# Nanobody replacements against a FaeA-like protein

The target is the FaeA-like protein of Serratia marcescens.

Target sequence: MALREMHSALVELSHNEKRKVEGEKQETWPGTRELAEQCDVDIYRARALLLKLVEQKLARKSEKRFHKSLRWLAINTRN

Starting nanobody, numbered sequentially along its chain: QVQLQESGGGLVQPGGSLRLSCAASGTTVSSVGMGWYRQAPGKERELVASISSSGSTYYAESVEGRFTISRDNVKNTLYLQMNSLKPEDTAMYYCRDFGTRSWGQGTQVTVSS

In silico complex, binder last:
Amino acid sequence: MALREMHSALVELSHNEKRKVEGEKQETWPGTRELAEQCDVDIYRARALLLKLVEQKLARKSEKRFHKSLRWLAINTRN
Amino acid sequence: QVQLQESGGGLVQPGGSLRLSCAASGTTVSSVGMGWYRQAPGKERELVASISSSGSTYYAESVEGRFTISRDNVKNTLYLQMNSLKPEDTAMYYCRDFGTRSWGQGTQVTVSS
């Protein structure tokens, strides 16, 4: 499923230490383009899938654009 | 050259436990996250669990409370402790290094009565 693939990609990139800071530095979160590239979908479909993940409480969307794009972070399920 | 080698799979009865290991070698990688995926025949590969270098974890809903991911940084080894195994956990399990995007060859887990 494309939604499951996008969620997995977001978790992978959110767990990339060089870009992830514990939810407070949103500019380091994965951007739409790199998620689209990892899932081999266009940017418009990637954004649609990411918004669905937000609706399902599996992802957070940044409060503003950073480097001209919205940023996304996977919601961890365990501590 | 990064190499990932999974081990610890096998045949187990429902309710049983297994511990998977993923030994990493040849890596020049800074601390990045790792995870376990699984793929059953005819199905898409799915993320089961992942852990960041800081210890933050994620578990798929289907395994939450039964599986535990951990890492031994000295041995450069990733683990997946699988408890209360069910037939639907039957799959090939793969280790993945998120920094290099490398995959292991997989280890088979079969849960059947």

All structures and effects on binding described here are computed predictions, not measurements.

## Around the target's first helix

Is the binder predicted to bind the target better with S52I/S54T/F98Y?

Result: No, worse. In the starting design, the first parent, binder S52 (CDR2) rests against target H15, F98 (CDR3) lies against target E12 and H15, and S54 has no consistent partner. The candidate cannot be placed reliably, and it does not show which replacement is responsible. The parent stays.

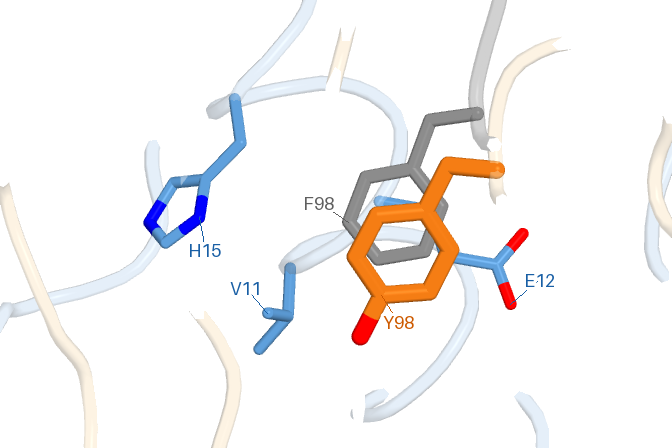
F98Y near target V11, E12 and H15, with the old side chain in gray, the new one in orange and target residues in blue. Throughout, dashed lines are the polar contacts of just the one model drawn; the text counts only contacts that most of the models share.

With S31K, is the binder expected to become less sticky toward the target?

Result: No, stickier. This CDR1 position only grazes target E17, whether it holds serine or lysine. A positive charge near a glutamate may help, but no salt bridge appears and the contacts do not explain the gain. S31K joins the parent.

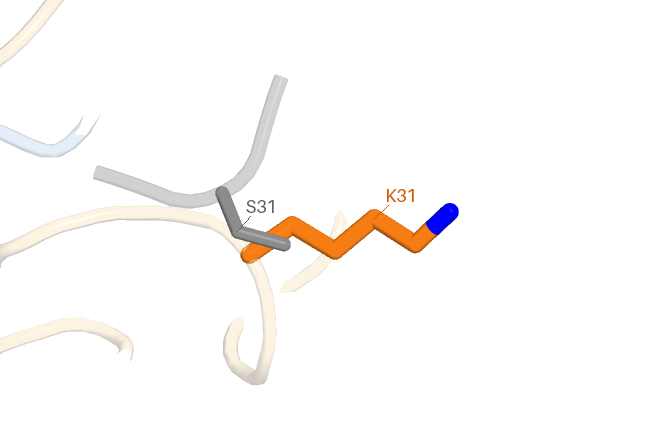
S31K, with no target residue close enough to be drawn.

Is predicted binding preserved in the Y58L variant?

Result: No, it is reduced. Binder Y58, in CDR2, lies against H7 and V11 on the target helix. With leucine there is no dependable pose, suggesting that a hydrophobic side chain alone cannot stand in for the broad ring. Y58 stays.

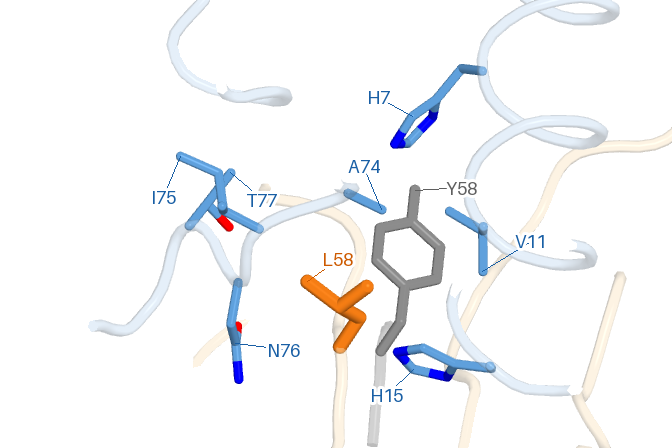
Y58L beside target H7, V11 and H15.

What is the modelled effect of S56Q on binding?

Result: Positive. Binder S56, in CDR2, only brushes target H15 and N76, whereas glutamine settles against N76. Its longer polar side chain probably reaches a loop that serine is too short to engage. S56Q is carried forward.

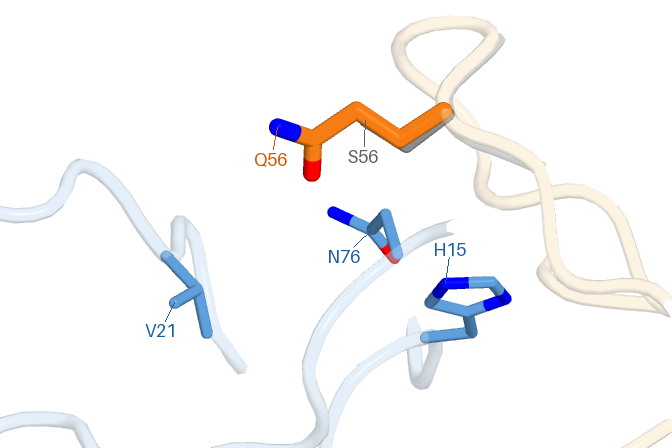
S56Q with target H15, V21 and N76.

Briefly, what is predicted for S50W/S52Y/F98D and binding?

Result: It is severely impaired. All three binder positions meet target H15 in the parent, S50 through a hydrogen bond. The candidate has no convincing pose. Two large rings may crowd H15, and aspartate may repel target E12, but these effects cannot be separated. None of the replacements is kept.

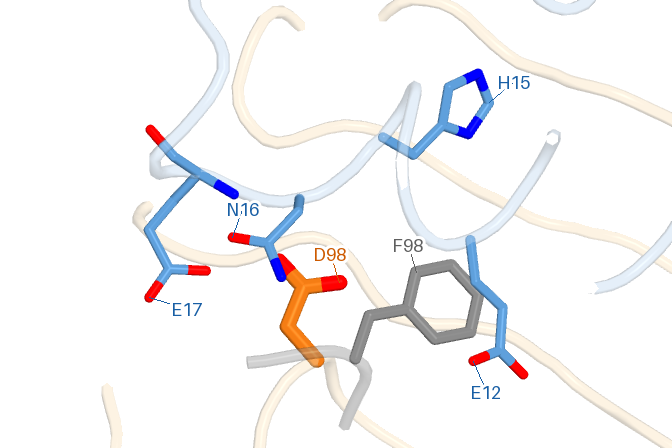
F98D laid onto the parent's pose, near target E12, H15, N16 and E17.

## The edges near target K18 and T77

Does G99E raise, lower or preserve predicted binding?

Result: It lowers it. Binder G99, in CDR3, skims target N16, while glutamate lies against target K18 without forming a salt bridge. Elsewhere, binder Q56 loses its contact with target N76, and binder T57 loses a hydrogen bond to the target T77 backbone. Those losses seem to outweigh the new contact, and the parent is unchanged.

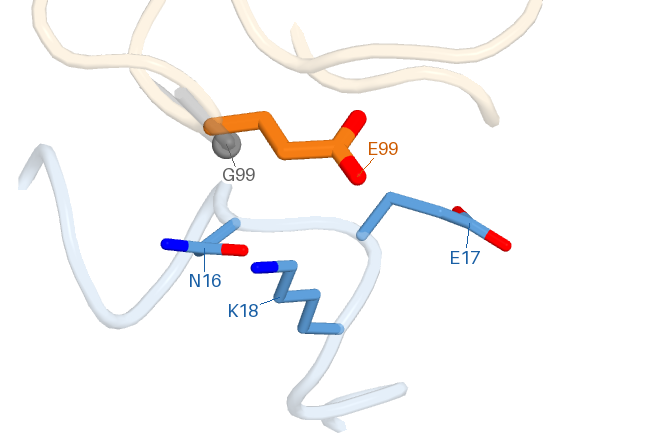
G99E beside target N16, E17 and K18.

Does the modelled binder hold the target better with Y59A?

Result: No, far worse. Binder Y59, in CDR2, hydrogen-bonds to target T77 through its backbone and lies against target R78 and N79. Alanine has the same backbone, yet no reliable pose remains, so the ring probably supports this edge of the interface. Y59 is retained.

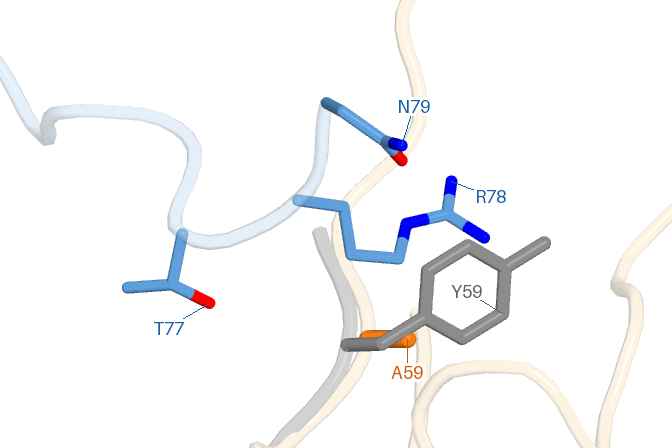
Y59A with target T77, R78 and N79.

## CDR2 and its CDR1 neighbours

Does S50Y make the binder less sticky in the prediction?

Result: Yes, much less sticky. Binder S50 hydrogen-bonds to target H15, and with tyrosine the complex cannot be placed with confidence. Tyrosine still offers a hydroxyl, but at the end of a ring that is probably too large for this space. The parent keeps S50.

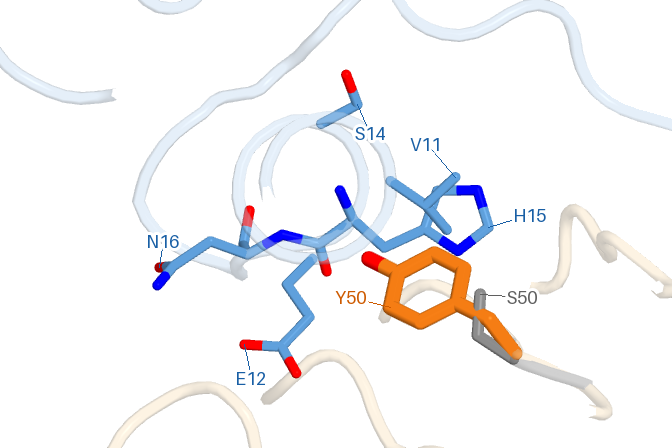
S50Y laid onto the parent's pose, near target V11, E12 and H15.

Is binding expected to survive in the S52Q variant?

Result: No, it is greatly reduced. Binder S52 sits against target H15, and glutamine leaves no trustworthy pose. Both residues are polar, so size is the likelier problem, which also fits the earlier candidates carrying isoleucine or tyrosine here. S52 stays.

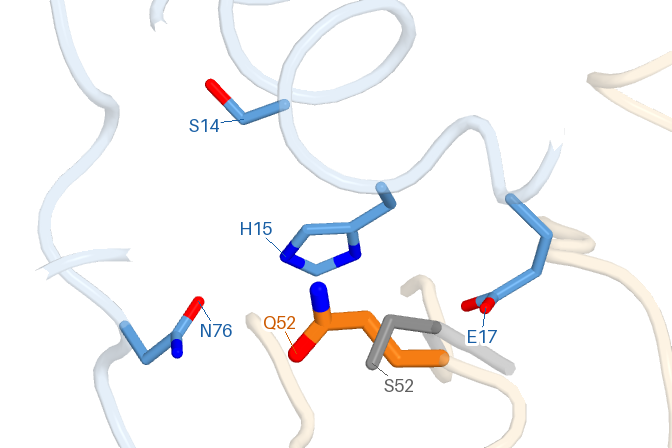
S52Q near target S14, H15 and E17.

What is the computed effect of S50N on binding, in short?

Result: Strongly negative. Asparagine can form hydrogen bonds and is only modestly larger than serine, yet no dependable pose emerges. The bond from binder S50 to target H15 appears to leave little latitude in size or geometry. The candidate is dropped.

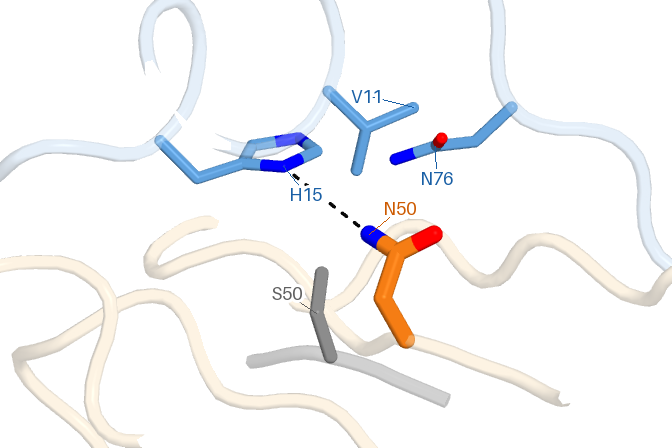
S50N with target V11, H15 and N76.

Briefly, how does Q56H bear on predicted binding?

Result: It impairs it. Glutamine and histidine at this binder position both rest against target N76, so the contacts do not explain the difference. A flexible amide may adapt to the loop better than a rigid ring. Q56 remains.

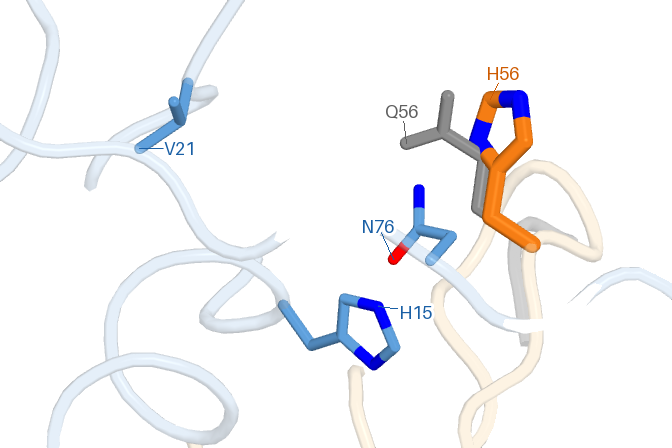
Q56H with target H15, V21 and N76.

Is V32I/S50A/T57A expected to raise, lower or preserve binding?

Result: Lower it. Binder position 32, in CDR1, grazes target E17 before and after. Alanine at 50 gives up the hydrogen bond to target H15. Binder T57 bonds to the target T77 backbone through both its side chain and its backbone, and A57 keeps neither bond. These losses are plausible causes, though their shares are unknown. The parent stands.

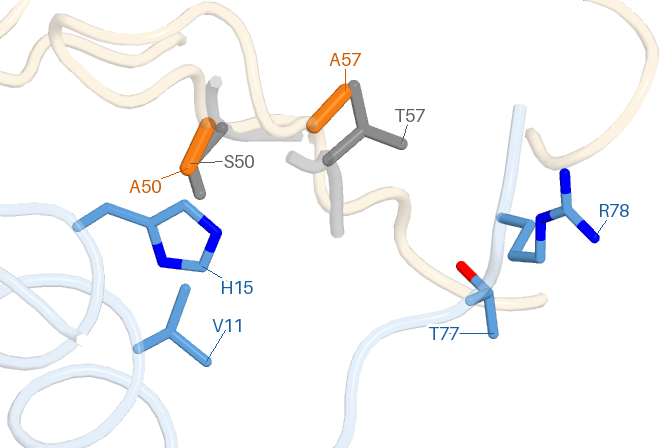
T57A and S50A near target V11, H15, T77 and R78.

Is the binder predicted to bind better with S53H/Y58L/F98E?

Result: No, far worse. In the parent, binder S53 only brushes target H15 and E17, while Y58 and F98 lie along the target helix. The candidate has no reliable pose. Y58L was already unfavorable alone, and glutamate at 98 may add repulsion from target E12. Nothing is carried forward.

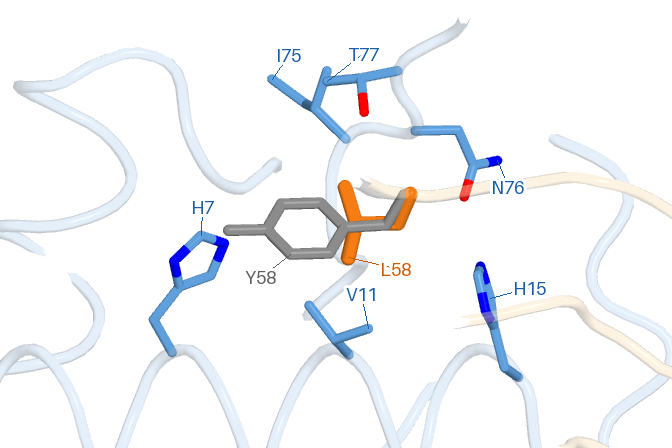
Y58L laid onto the parent's pose, beside target H7, V11 and H15.

With Y58N, does the modelled binder become less sticky?

Result: Yes, much less. Asparagine replaces the binder ring that covers target H7 and V11, and the pose becomes uncertain. Since neither leucine nor asparagine substitutes well, the large, flat surface of tyrosine seems to matter. Y58 stays.

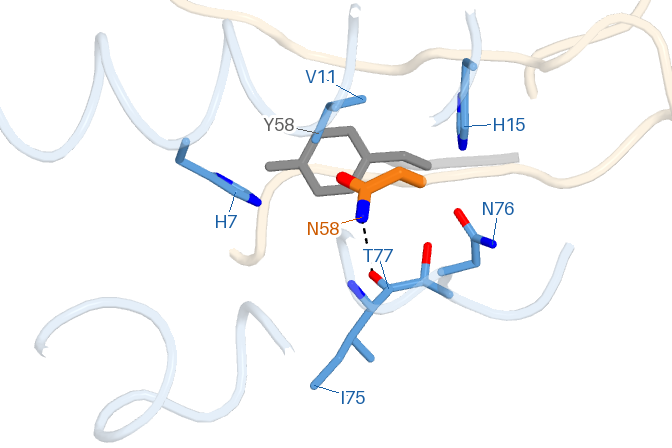
Y58N beside target H7, V11 and H15.

Is predicted binding preserved with V32L/G33N/I51V?

Result: No, it is reduced. Binder N33, in CDR1, leans on target H15 and hydrogen-bonds to its backbone, where glycine made only glancing contact. L32 loses its light touch on target E17, and position 51 still just brushes H15. The pose shifts, however, and binder T57 and Y59 lose all their hydrogen bonds to target T77. The new bond apparently does not repay that loss, and the parent is kept.

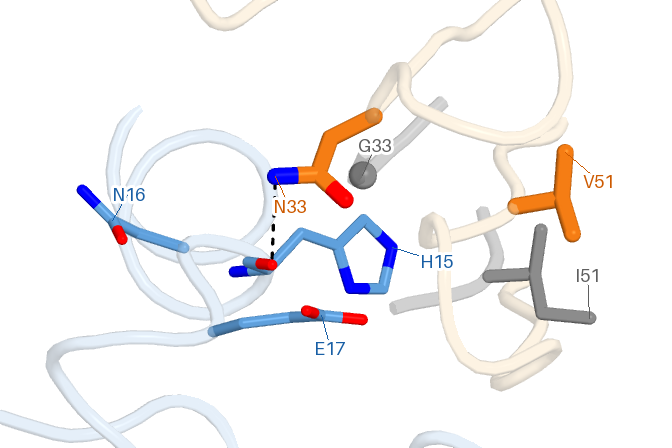
G33N and I51V near target H15, N16 and E17.

## CDR3 and the contact with target T77

What is the expected effect of R101H on binding?

Result: Negative. Binder R101, in CDR3, hydrogen-bonds to target Q38, whereas histidine only grazes target E12. The shorter side chain probably cannot reach Q38. R101 is retained.

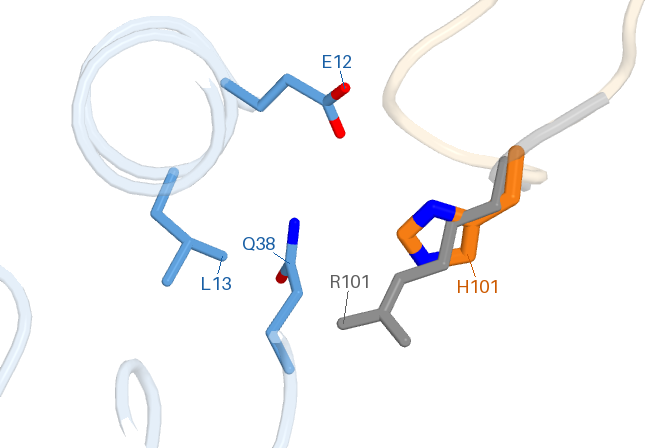
R101H with target E12, L13 and Q38.

Briefly, what does F98Y alone do to predicted binding?

Result: It improves it. Binder Y98 keeps phenylalanine's contacts with target E12 and H15, adds contact with target N16, and hydrogen-bonds to N16 through its own backbone. This seems to outweigh framework Y37 losing its hydrogen bond and packing with target E12. The first candidate therefore probably suffered from its other replacements, although its parent was different. F98Y joins the parent.

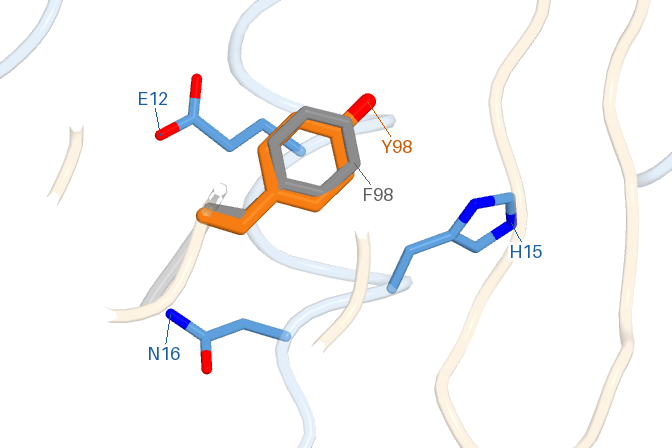
F98Y with target E12, H15 and N16.

Does I51S/T57R/G99S raise, lower or preserve computed binding?

Result: It raises it. Binder position 51 still only brushes target H15. R57 gives up threonine's side-chain bond but keeps the backbone-to-backbone bond with target T77, and the backbone of S99 now bonds to target K18. Binder Y59 and framework E64 settle against T77, while Y59 leaves target R78 and N79, and binder S53 loses its packing on target E17. No single replacement can be credited, and all three are carried forward.

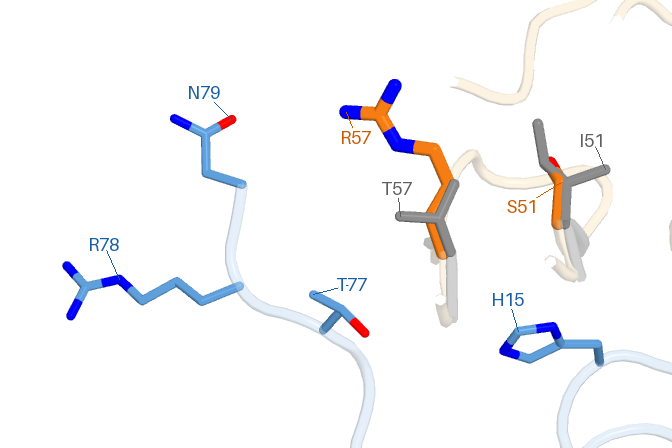
T57R and I51S near target H15, T77, R78 and N79.

## The whole interface

The best design carries S31K/I51S/S56Q/T57R/F98Y/G99S. It is predicted to bind far better than the starting nanobody, and its interface is modelled with confidence.

Final sequence: QVQLQESGGGLVQPGGSLRLSCAASGTTVSKVGMGWYRQAPGKERELVASSSSSGQRYYAESVEGRFTISRDNVKNTLYLQMNSLKPEDTAMYYCRDYSTRSWGQGTQVTVSS

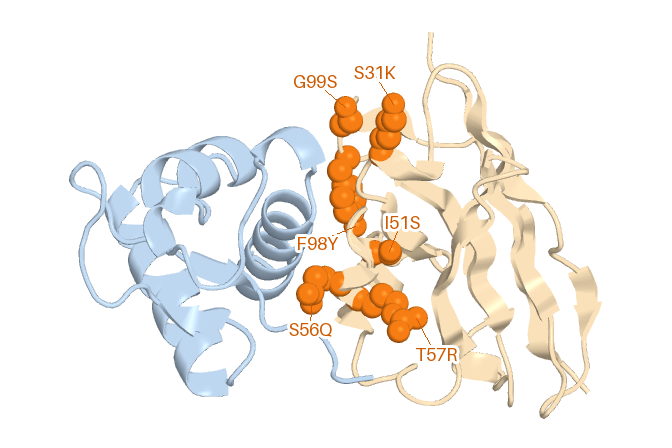
The final complex, with the target in pale blue, the binder in pale orange and side chains that differ from the start as orange spheres.

Around target H15, the predictions favor small polar residues, with serine at binder positions 50 and 52. Along the same helix they favor aromatic rings: Y58 over target H7 and V11, and Y98 over target E12, H15 and N16. Binder R96 forms a salt bridge with target E12 and framework L47 covers target S8 and V11, though neither was varied.

At the target's C-terminal loop, the predictions favor glutamine at binder 56, which in the final design hydrogen-bonds to target N76, and tyrosine at 59. Backbone bonds from binder 57 and 59 hold target T77. Elsewhere, they favor a long arginine at binder 101 to reach target Q38, and lysine at 31 for reasons the contacts leave open.

The predictions argue against enlarging binder 50 or 52, removing the rings at 58 or 59, and placing glutamate at 99. Acidic residues at 98 also look unfavorable, although they appear only alongside other replacements. A new contact is best judged with the rest of the interface in view, since the candidates that give up hydrogen bonds to target T77 fare worse, except for the one that trades the side-chain bond for other contacts while keeping its backbone bonds.